# Fitting a Two-Helix Minibinder to an Hsp20 Family Protein

How do you cover a surface that is oily in one place and charged right beside it? Hydrophobic side chains gain from leaving water, but polar groups pay for burial unless they find a partner. That was the problem posed by our target, an Hsp20/alpha crystallin family protein from the Bacteroidota/Chlorobiota group, which offered both helical and strand surfaces to a 66-residue binder.

Every structure and outcome here came from a model's prediction, and none from an experiment.

The target sequence: MMKQNDEWLKTIEEVAGRIKDFIKANVQVDIDGDSPSPATATSSYPPMSVYYDADGFHIAAELPGMAKQDIAISLTDDGKVEISGNKGDGIDTNRAVVQLNDRYVGEFRRQVHLPKGLELDTASATASYTDGILRILIPRQAAPSKTGTTISID

The starting binder: QSEEEALKRFAKLFEILSDFYNRAEYRYEKAKKEGNPKEAEREKRALDQLDELFGEFLKAFRMFLQ

Co-folded model of the target and the binder:
């Protein structure tokens, strides 16, 4: 619909402007500095992509060589998704000499913040683990239809 | 085309918001651990502002997806 198209364009431009204002008010040096994007220097395991699309909030974590029952996913009280586990290497050092060992081995624990403003339905979160990739989807909450809708009582 | 350009703009804004949020959250947690309530309050205010911006982002994105 033409009016809906115009409304989201106006809204996204307003959001972009407010982000620019936020940066000016809250960033001392890096608005147009040498760094193309502000990044934390911490690297941690597992590698992952975090993105948001029409279906909701997604996490795709590279966790090859694990059994899915050894991967734990929890939603913390402070609004984070935590991915944790303990990754073995499958090498019996009593029966092998190791020339190269670059794979990650050991405990891992990584958290991803769920911004409150995205209105996510954490109760409907799902996860799958296929081809060594853990994929978590947290859907968007359904938009309210109207004020005055009767609320169902369980 | 026009939808592709819009999707790229949404993706860029989401990336920017997420990056600043992660940085502010790190500084907030650090200020709390160091017992620096002035710094913690400043970062909490920034997190609240970023949460509002995420809400506006969601509003625009919902309209685009219809």

Each trial was compared with the parent sequence, meaning the best design up to that point. Substitutions always refer to the binder.

## Trial 1: F20L

We began with F20L, which was computed to be favorable. In the binder's first helix, phenylalanine had rested against target F22, I23 and V27. Leucine kept F22 and I23 and let go of V27. A smaller hydrophobic group may have fitted this patch more comfortably, although the contacts alone did not explain the gain. L20 entered the parent sequence.

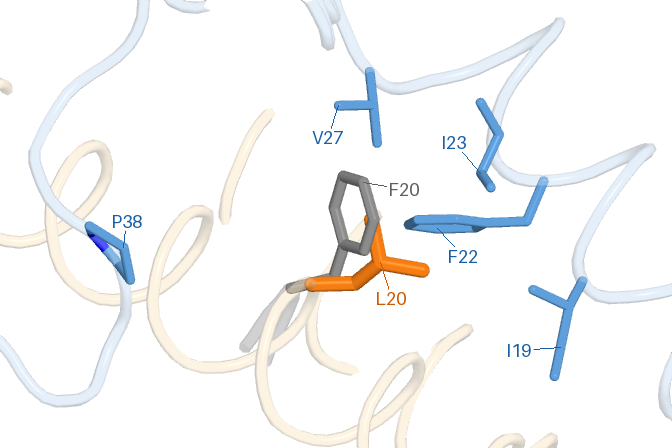
F20L near target F22, I23 and V27, with the old side chain in gray, the new one in orange and target residues in blue. Here and below, any dashes link polar atoms that lie close in one sampled model; the text follows the consensus of the predictions, so the two can differ.

## Trial 2: L58F

L58F, in the second helix, was expected to make little difference. Leucine had touched target L118 and E119, whereas the ring lay against Y52, P115 and L118. Meanwhile, binder R62 lost its salt bridge to target E119, and binder K44 approached the like charge of target K116. Gains and losses perhaps canceled, and the parent sequence stayed as it was.

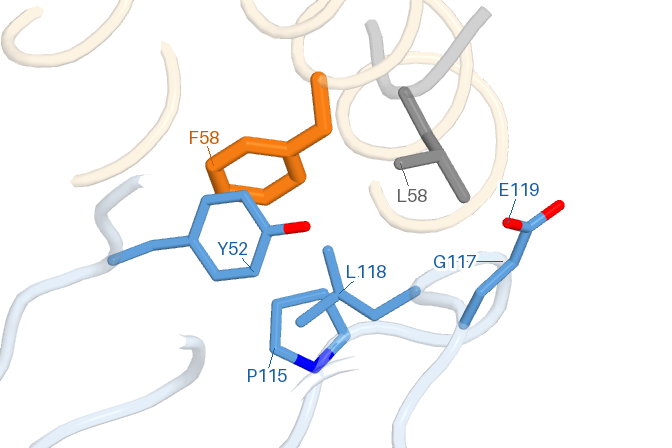
L58F beside target Y52, P115, L118 and E119.

## Trial 3: R27W

R27W was expected to hurt, though with some doubt. The arginine, in the first helix, had no lasting contact with the target, and tryptophan reached target P38. That contact may have been too little to pay for a large, partly exposed ring. The arginine stayed.

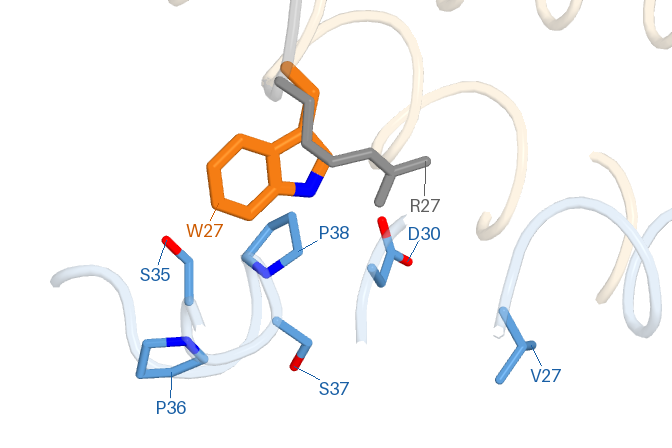
R27W with target V27, P36, S37 and P38.

## Trial 4: L53M

With L53M, the prediction hardly moved. Methionine lay against target R18, I19 and F22, just as leucine had. This second-helix site apparently accepted either a branched or a flexible hydrophobic chain, and leucine was retained.

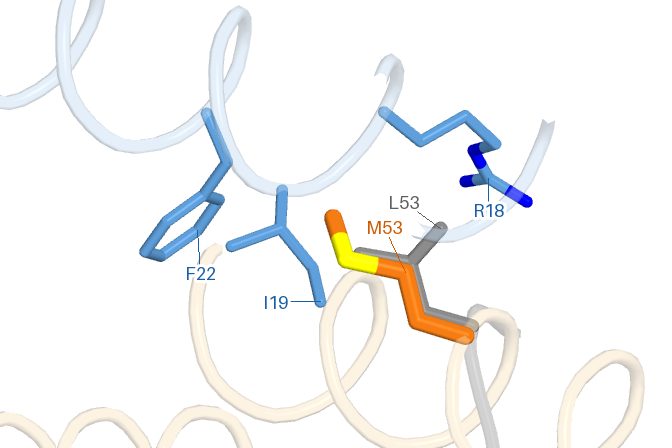
L53M next to target R18, I19 and F22.

## Trial 5: F14Y/E25L/Q49E

Together, F14Y/E25L/Q49E were expected to help, and the binder shifted on the target. In the first helix, F14 had sat among target Y51, Y52, F57 and L118. Tyrosine instead touched V50 and hydrogen-bonded to the backbone of H113. Position 25 traded a salt bridge with target K80 for packing against R109 and Q111. In the second helix, position 49 stayed on target F22 but lost its hydrogen bond to N26.

Binder Y21 also gained hydrogen bonds to target K80 and Q111, while binder F54, L58 and F61 gave up some packing. The new polar contacts plausibly supported the shifted pose, but no single substitution could take the credit. All three were carried forward.

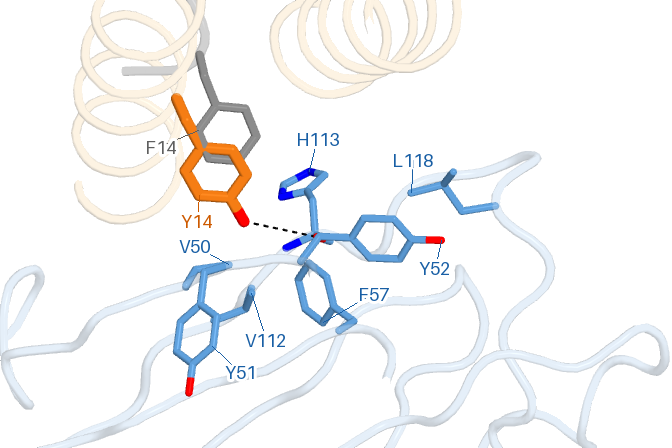
F14Y among target V50, Y51, Y52, F57, H113 and L118.

## Trial 6: E56D

E56D was computed to be about neutral. The glutamate, in the second helix, had only grazed target T11, V15 and R18. Aspartate formed a salt bridge with R18, but binder E52 lost its own bridge to that arginine. One acid seemed simply to have replaced another, so E56 remained.

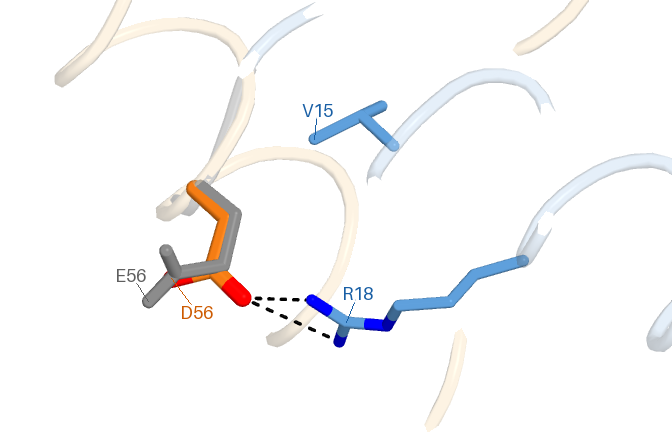
E56D alongside target V15 and R18.

## Trial 7: R23A

The prediction for R23A was favorable. Arginine had merely brushed target S43, whereas alanine settled against P38. One turn back along the first helix, binder D19 gained a salt bridge with target R110. Removing a long, positive side chain may have freed that aspartate to pair across the interface. A23 joined the parent sequence.

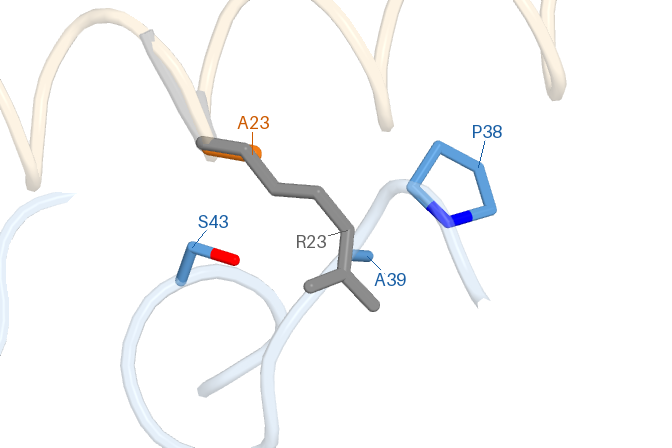
R23A near target P38, A39 and S43.

## Trial 8: E29K/E56Q/A60V

E29K/E56Q/A60V was computed to be strongly unfavorable. Binder E29, in the first helix, had formed a salt bridge with target R109, and lysine put a positive charge there instead. In the second helix, Q56 touched target V15 and hydrogen-bonded to R18, while V60 added W8 to alanine's contacts with T11 and I12. Binder F10 lost target W8, and binder L53 lost I19.

Charge repulsion was a natural suspect, but crowding by valine could also have contributed. None of the three was kept.

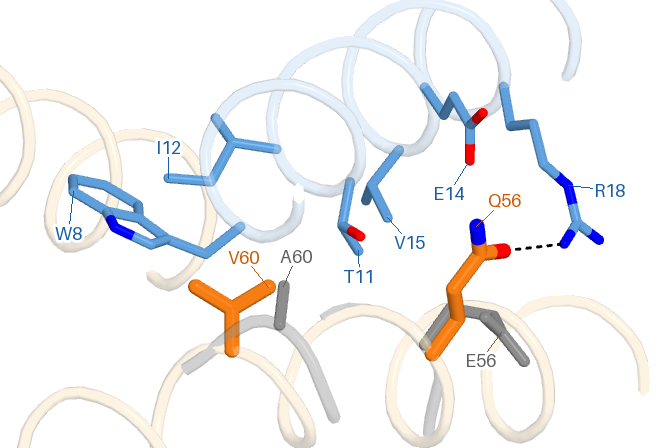
A60V and E56Q facing target W8, T11, I12, V15 and R18.

## Trial 9: L58F

L58F came up again, and this time it was expected to help. In the shifted pose, leucine touched only target P115, while phenylalanine spread across H113, L114 and P115. Binder F61 gained packing against target L118, and binder R62 a hydrogen bond to the backbone of K116.

The ring now seemed to have a surface that leucine could not cover, a reminder that a substitution's value depends on its surroundings. F58 was carried forward.

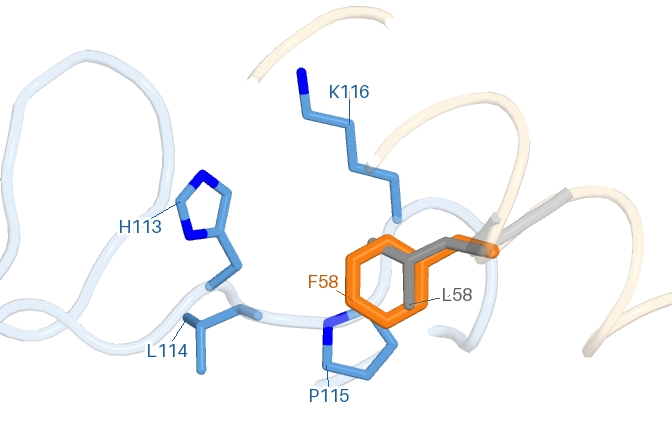
L58F against target H113, L114 and P115.

## Trial 10: E29D/P37K/D48E

No clear change was predicted for E29D/P37K/D48E. Aspartate preserved the salt bridge to target R109, though not glutamate's packing against it. Positions 37 and 48, in the second helix, had no stable target contact before or after, and binder F61 lost target L118. The result was consistent with charge mattering more than length at position 29. The parent sequence stood.

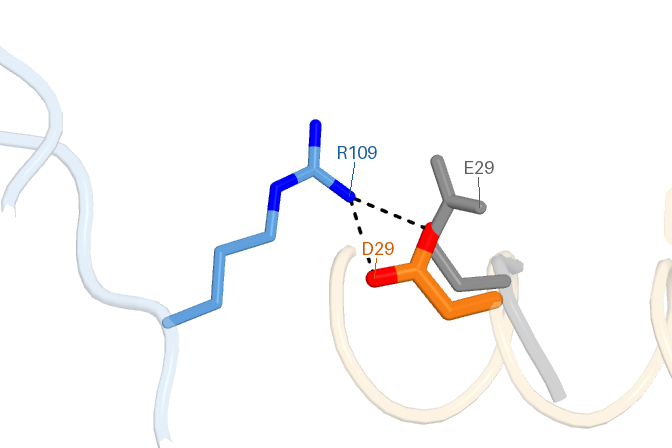
E29D beside target R109.

## Trial 11: Y21F

Y21F was expected neither to help nor to hurt. Removing the hydroxyl from this first-helix residue cost the hydrogen bonds to target K80 and Q111, yet the ring still lay against K80, Q111 and H113. Those bonds perhaps only repaid the cost of taking the hydroxyl out of water. Tyrosine was retained.

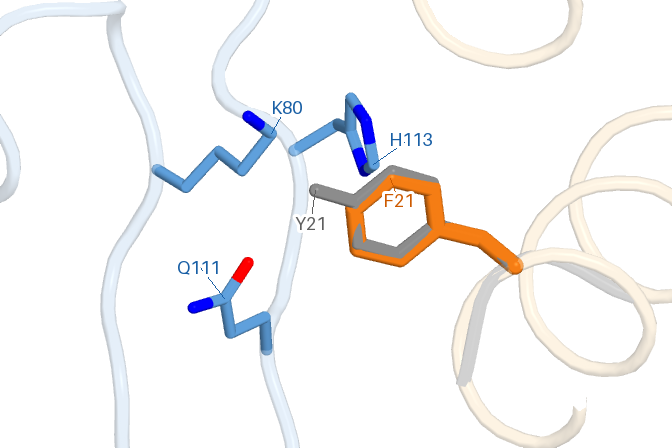
Y21F with target K80, Q111 and H113.

## Trial 12: L20D

L20D was computed to be unfavorable. Where leucine had nestled against target F22 and I23, aspartate scarcely reached them. A short, charged group was presumably a poor match for a patch that had accommodated both phenylalanine and leucine. L20 stayed.

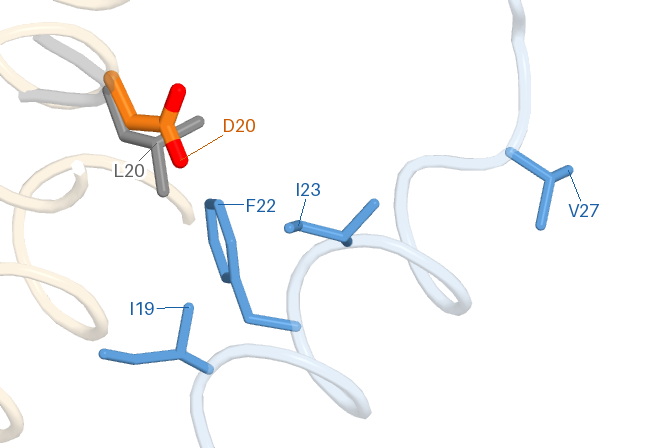
L20D near target I19, F22, I23 and V27.

## Trial 13: F10L/Y26K/F64I

The combination F10L/Y26K/F64I was expected to hurt. Binder F10 and F64, one from each helix, had both touched target W8. Leucine at 10 lost W8 and kept only I12, while isoleucine at 64 still reached W8. Position 26 moved from target T42 to S43, and binder L13 and F57 both lost target I12.

Thinner packing around W8 and I12 was a plausible cause, although three rings had been removed at once. The set was dropped.

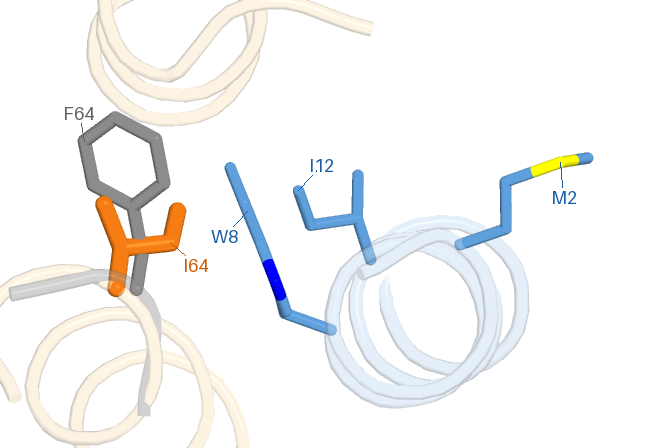
F64I next to target W8 and I12.

## Trial 14: Y14K

For Y14K, the computed outcome was strongly unfavorable. Tyrosine had touched target V50 and bonded to the backbone of H113. With lysine, the binder could not be placed reliably, so there were no new contacts to interpret. A flexible, charged chain probably could not stand in for a ring at this largely hydrophobic site. Y14 remained.

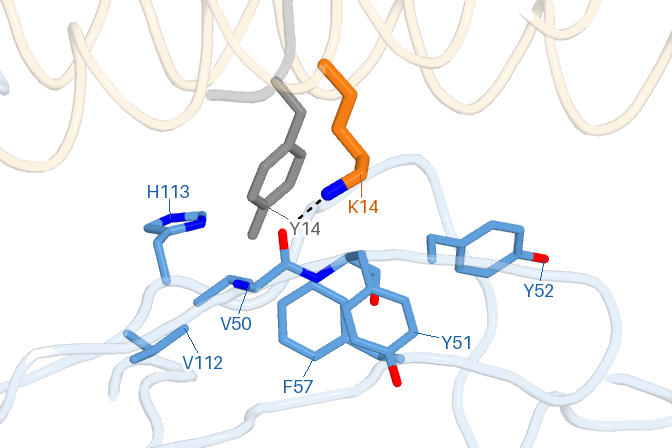
Y14K with target V50, F57, V112 and H113.

## Trial 15: S18T/Y21F/P37K

S18T/Y21F/P37K left the prediction essentially level. Threonine, like serine, only skimmed target R110 and Q111, and position 37 stayed out of contact. F21 again kept the ring's packing without the hydrogen bonds, while binder N22 gained contact with target Q111. This agreed with the hydroxyl at 21 being dispensable, but nothing was carried forward.

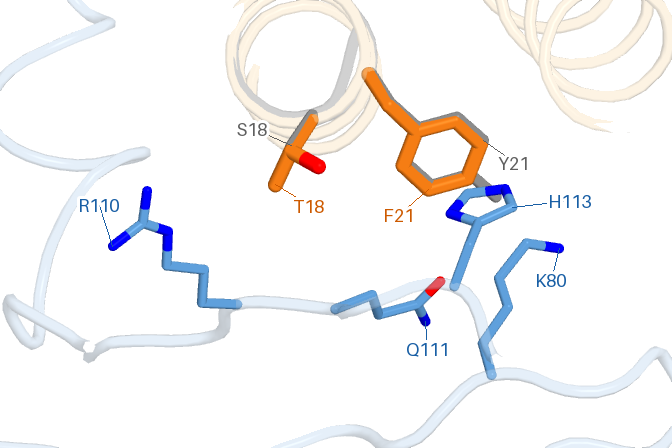
Y21F and S18T near target K80, R110, Q111 and H113.

## Trial 16: P37K

On its own, P37K was computed to be neutral. Neither proline nor lysine, at the start of the second helix, made a lasting contact with the target, which probably explained the indifference. Proline stayed.

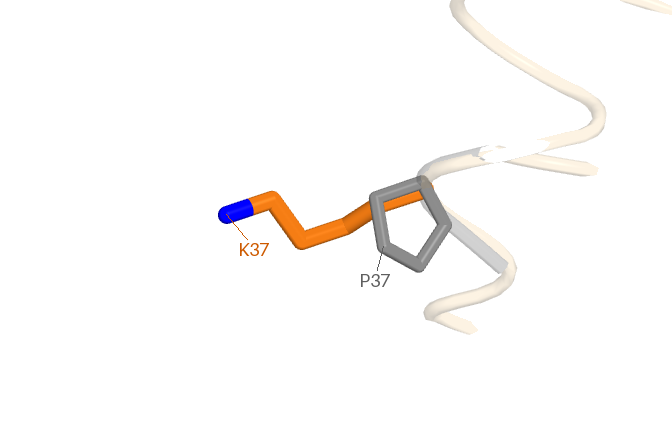
P37K, with no target residue close enough to be drawn.

## Trial 17: R9Y/R62E/Q66N

R9Y/R62E/Q66N was expected to have little net effect. Position 9 exchanged a salt bridge with target E13 for packing against I12. Binder R62 had bonded to the backbone of target K116 and lain along K116, G117 and L118, whereas glutamate touched only G117. The terminal residue lost a faint contact with target K3.

Either these contacts mattered little or the changes offset one another. The parent sequence was unchanged.

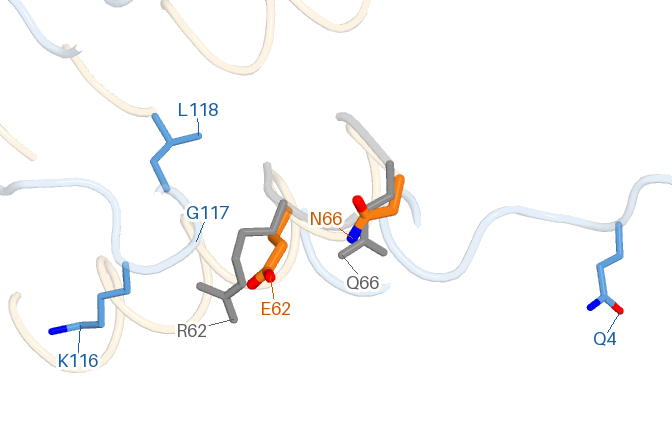
R62E and Q66N with target Q4, K116, G117 and L118.

## Trial 18: R9N/Y14L/E52Q

R9N/Y14L/E52Q was expected to hurt badly. Asparagine lost the salt bridge to target E13, and glutamine lost the one to target R18. Leucine at 14 held no stable target contact, giving up both V50 and the H113 backbone. Binder R62 also lost its hydrogen bond to target K116.

The bridges from positions 9 and 52 had each disappeared in earlier, neutral trials, albeit with possible compensation. That pointed toward Y14L without isolating it. None of these substitutions was kept.

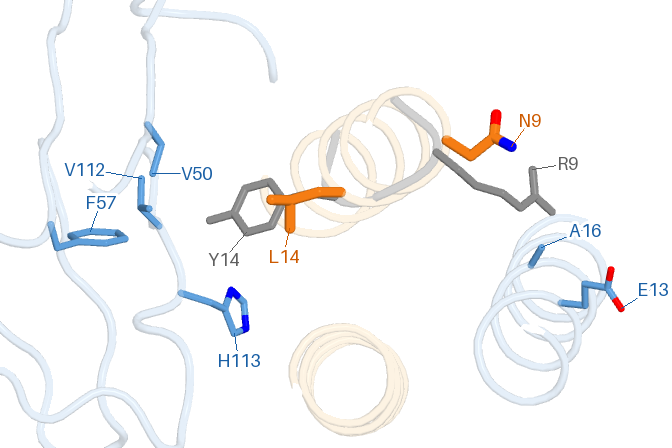
Y14L and R9N near target E13, A16, V50 and H113.

## The final design and what the target wants

The best design was the parent sequence established in trial 9, carrying F14Y/F20L/R23A/E25L/Q49E/L58F. It was computed to be far more favorable than the start, with a confidently modelled interface.

The final binder: QSEEEALKRFAKLYEILSDLYNAALYRYEKAKKEGNPKEAEREKRALDELDELFGEFFKAFRMFLQ

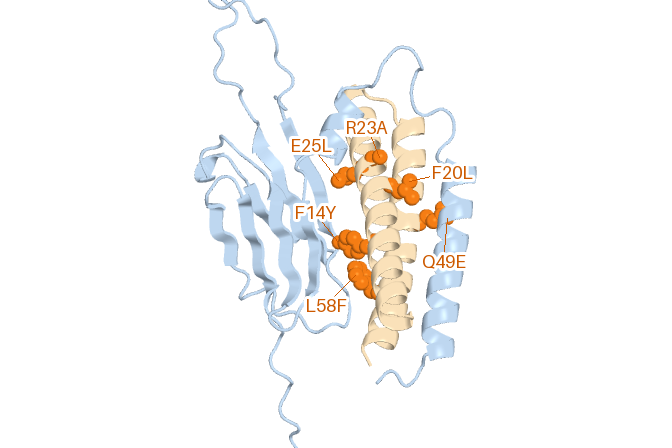
The final complex, with the target in pale blue, the binder in pale orange and side chains that differ from the start as orange spheres.

Against the target's helices, the predictions favored hydrophobic cover, notably leucine at binder position 20 on target F22 and I23. Binder F10 and F64 flanked target W8, with A60 against T11 and I12, although these were only tested in groups. Position 53 accepted leucine or methionine.

Along the target's strands and the adjoining loop, they favored aromatic rings: tyrosine at binder position 14 by target V50 and H113, tyrosine or phenylalanine at 21 against K80, Q111 and H113, and, once the pose had shifted, phenylalanine at 58 over H113 to P115. Binder acids at 19, 29 and 52 paired with target R110, R109 and R18, and a small residue was preferred at binder position 23.

What the predictions disfavored was a charge in place of binder L20 or Y14, and probably tryptophan at 27. Combinations that put lysine opposite target R109, thinned the rings around target W8 or put leucine at binder position 14 also fared poorly, so those changes are best avoided until they have been tested separately.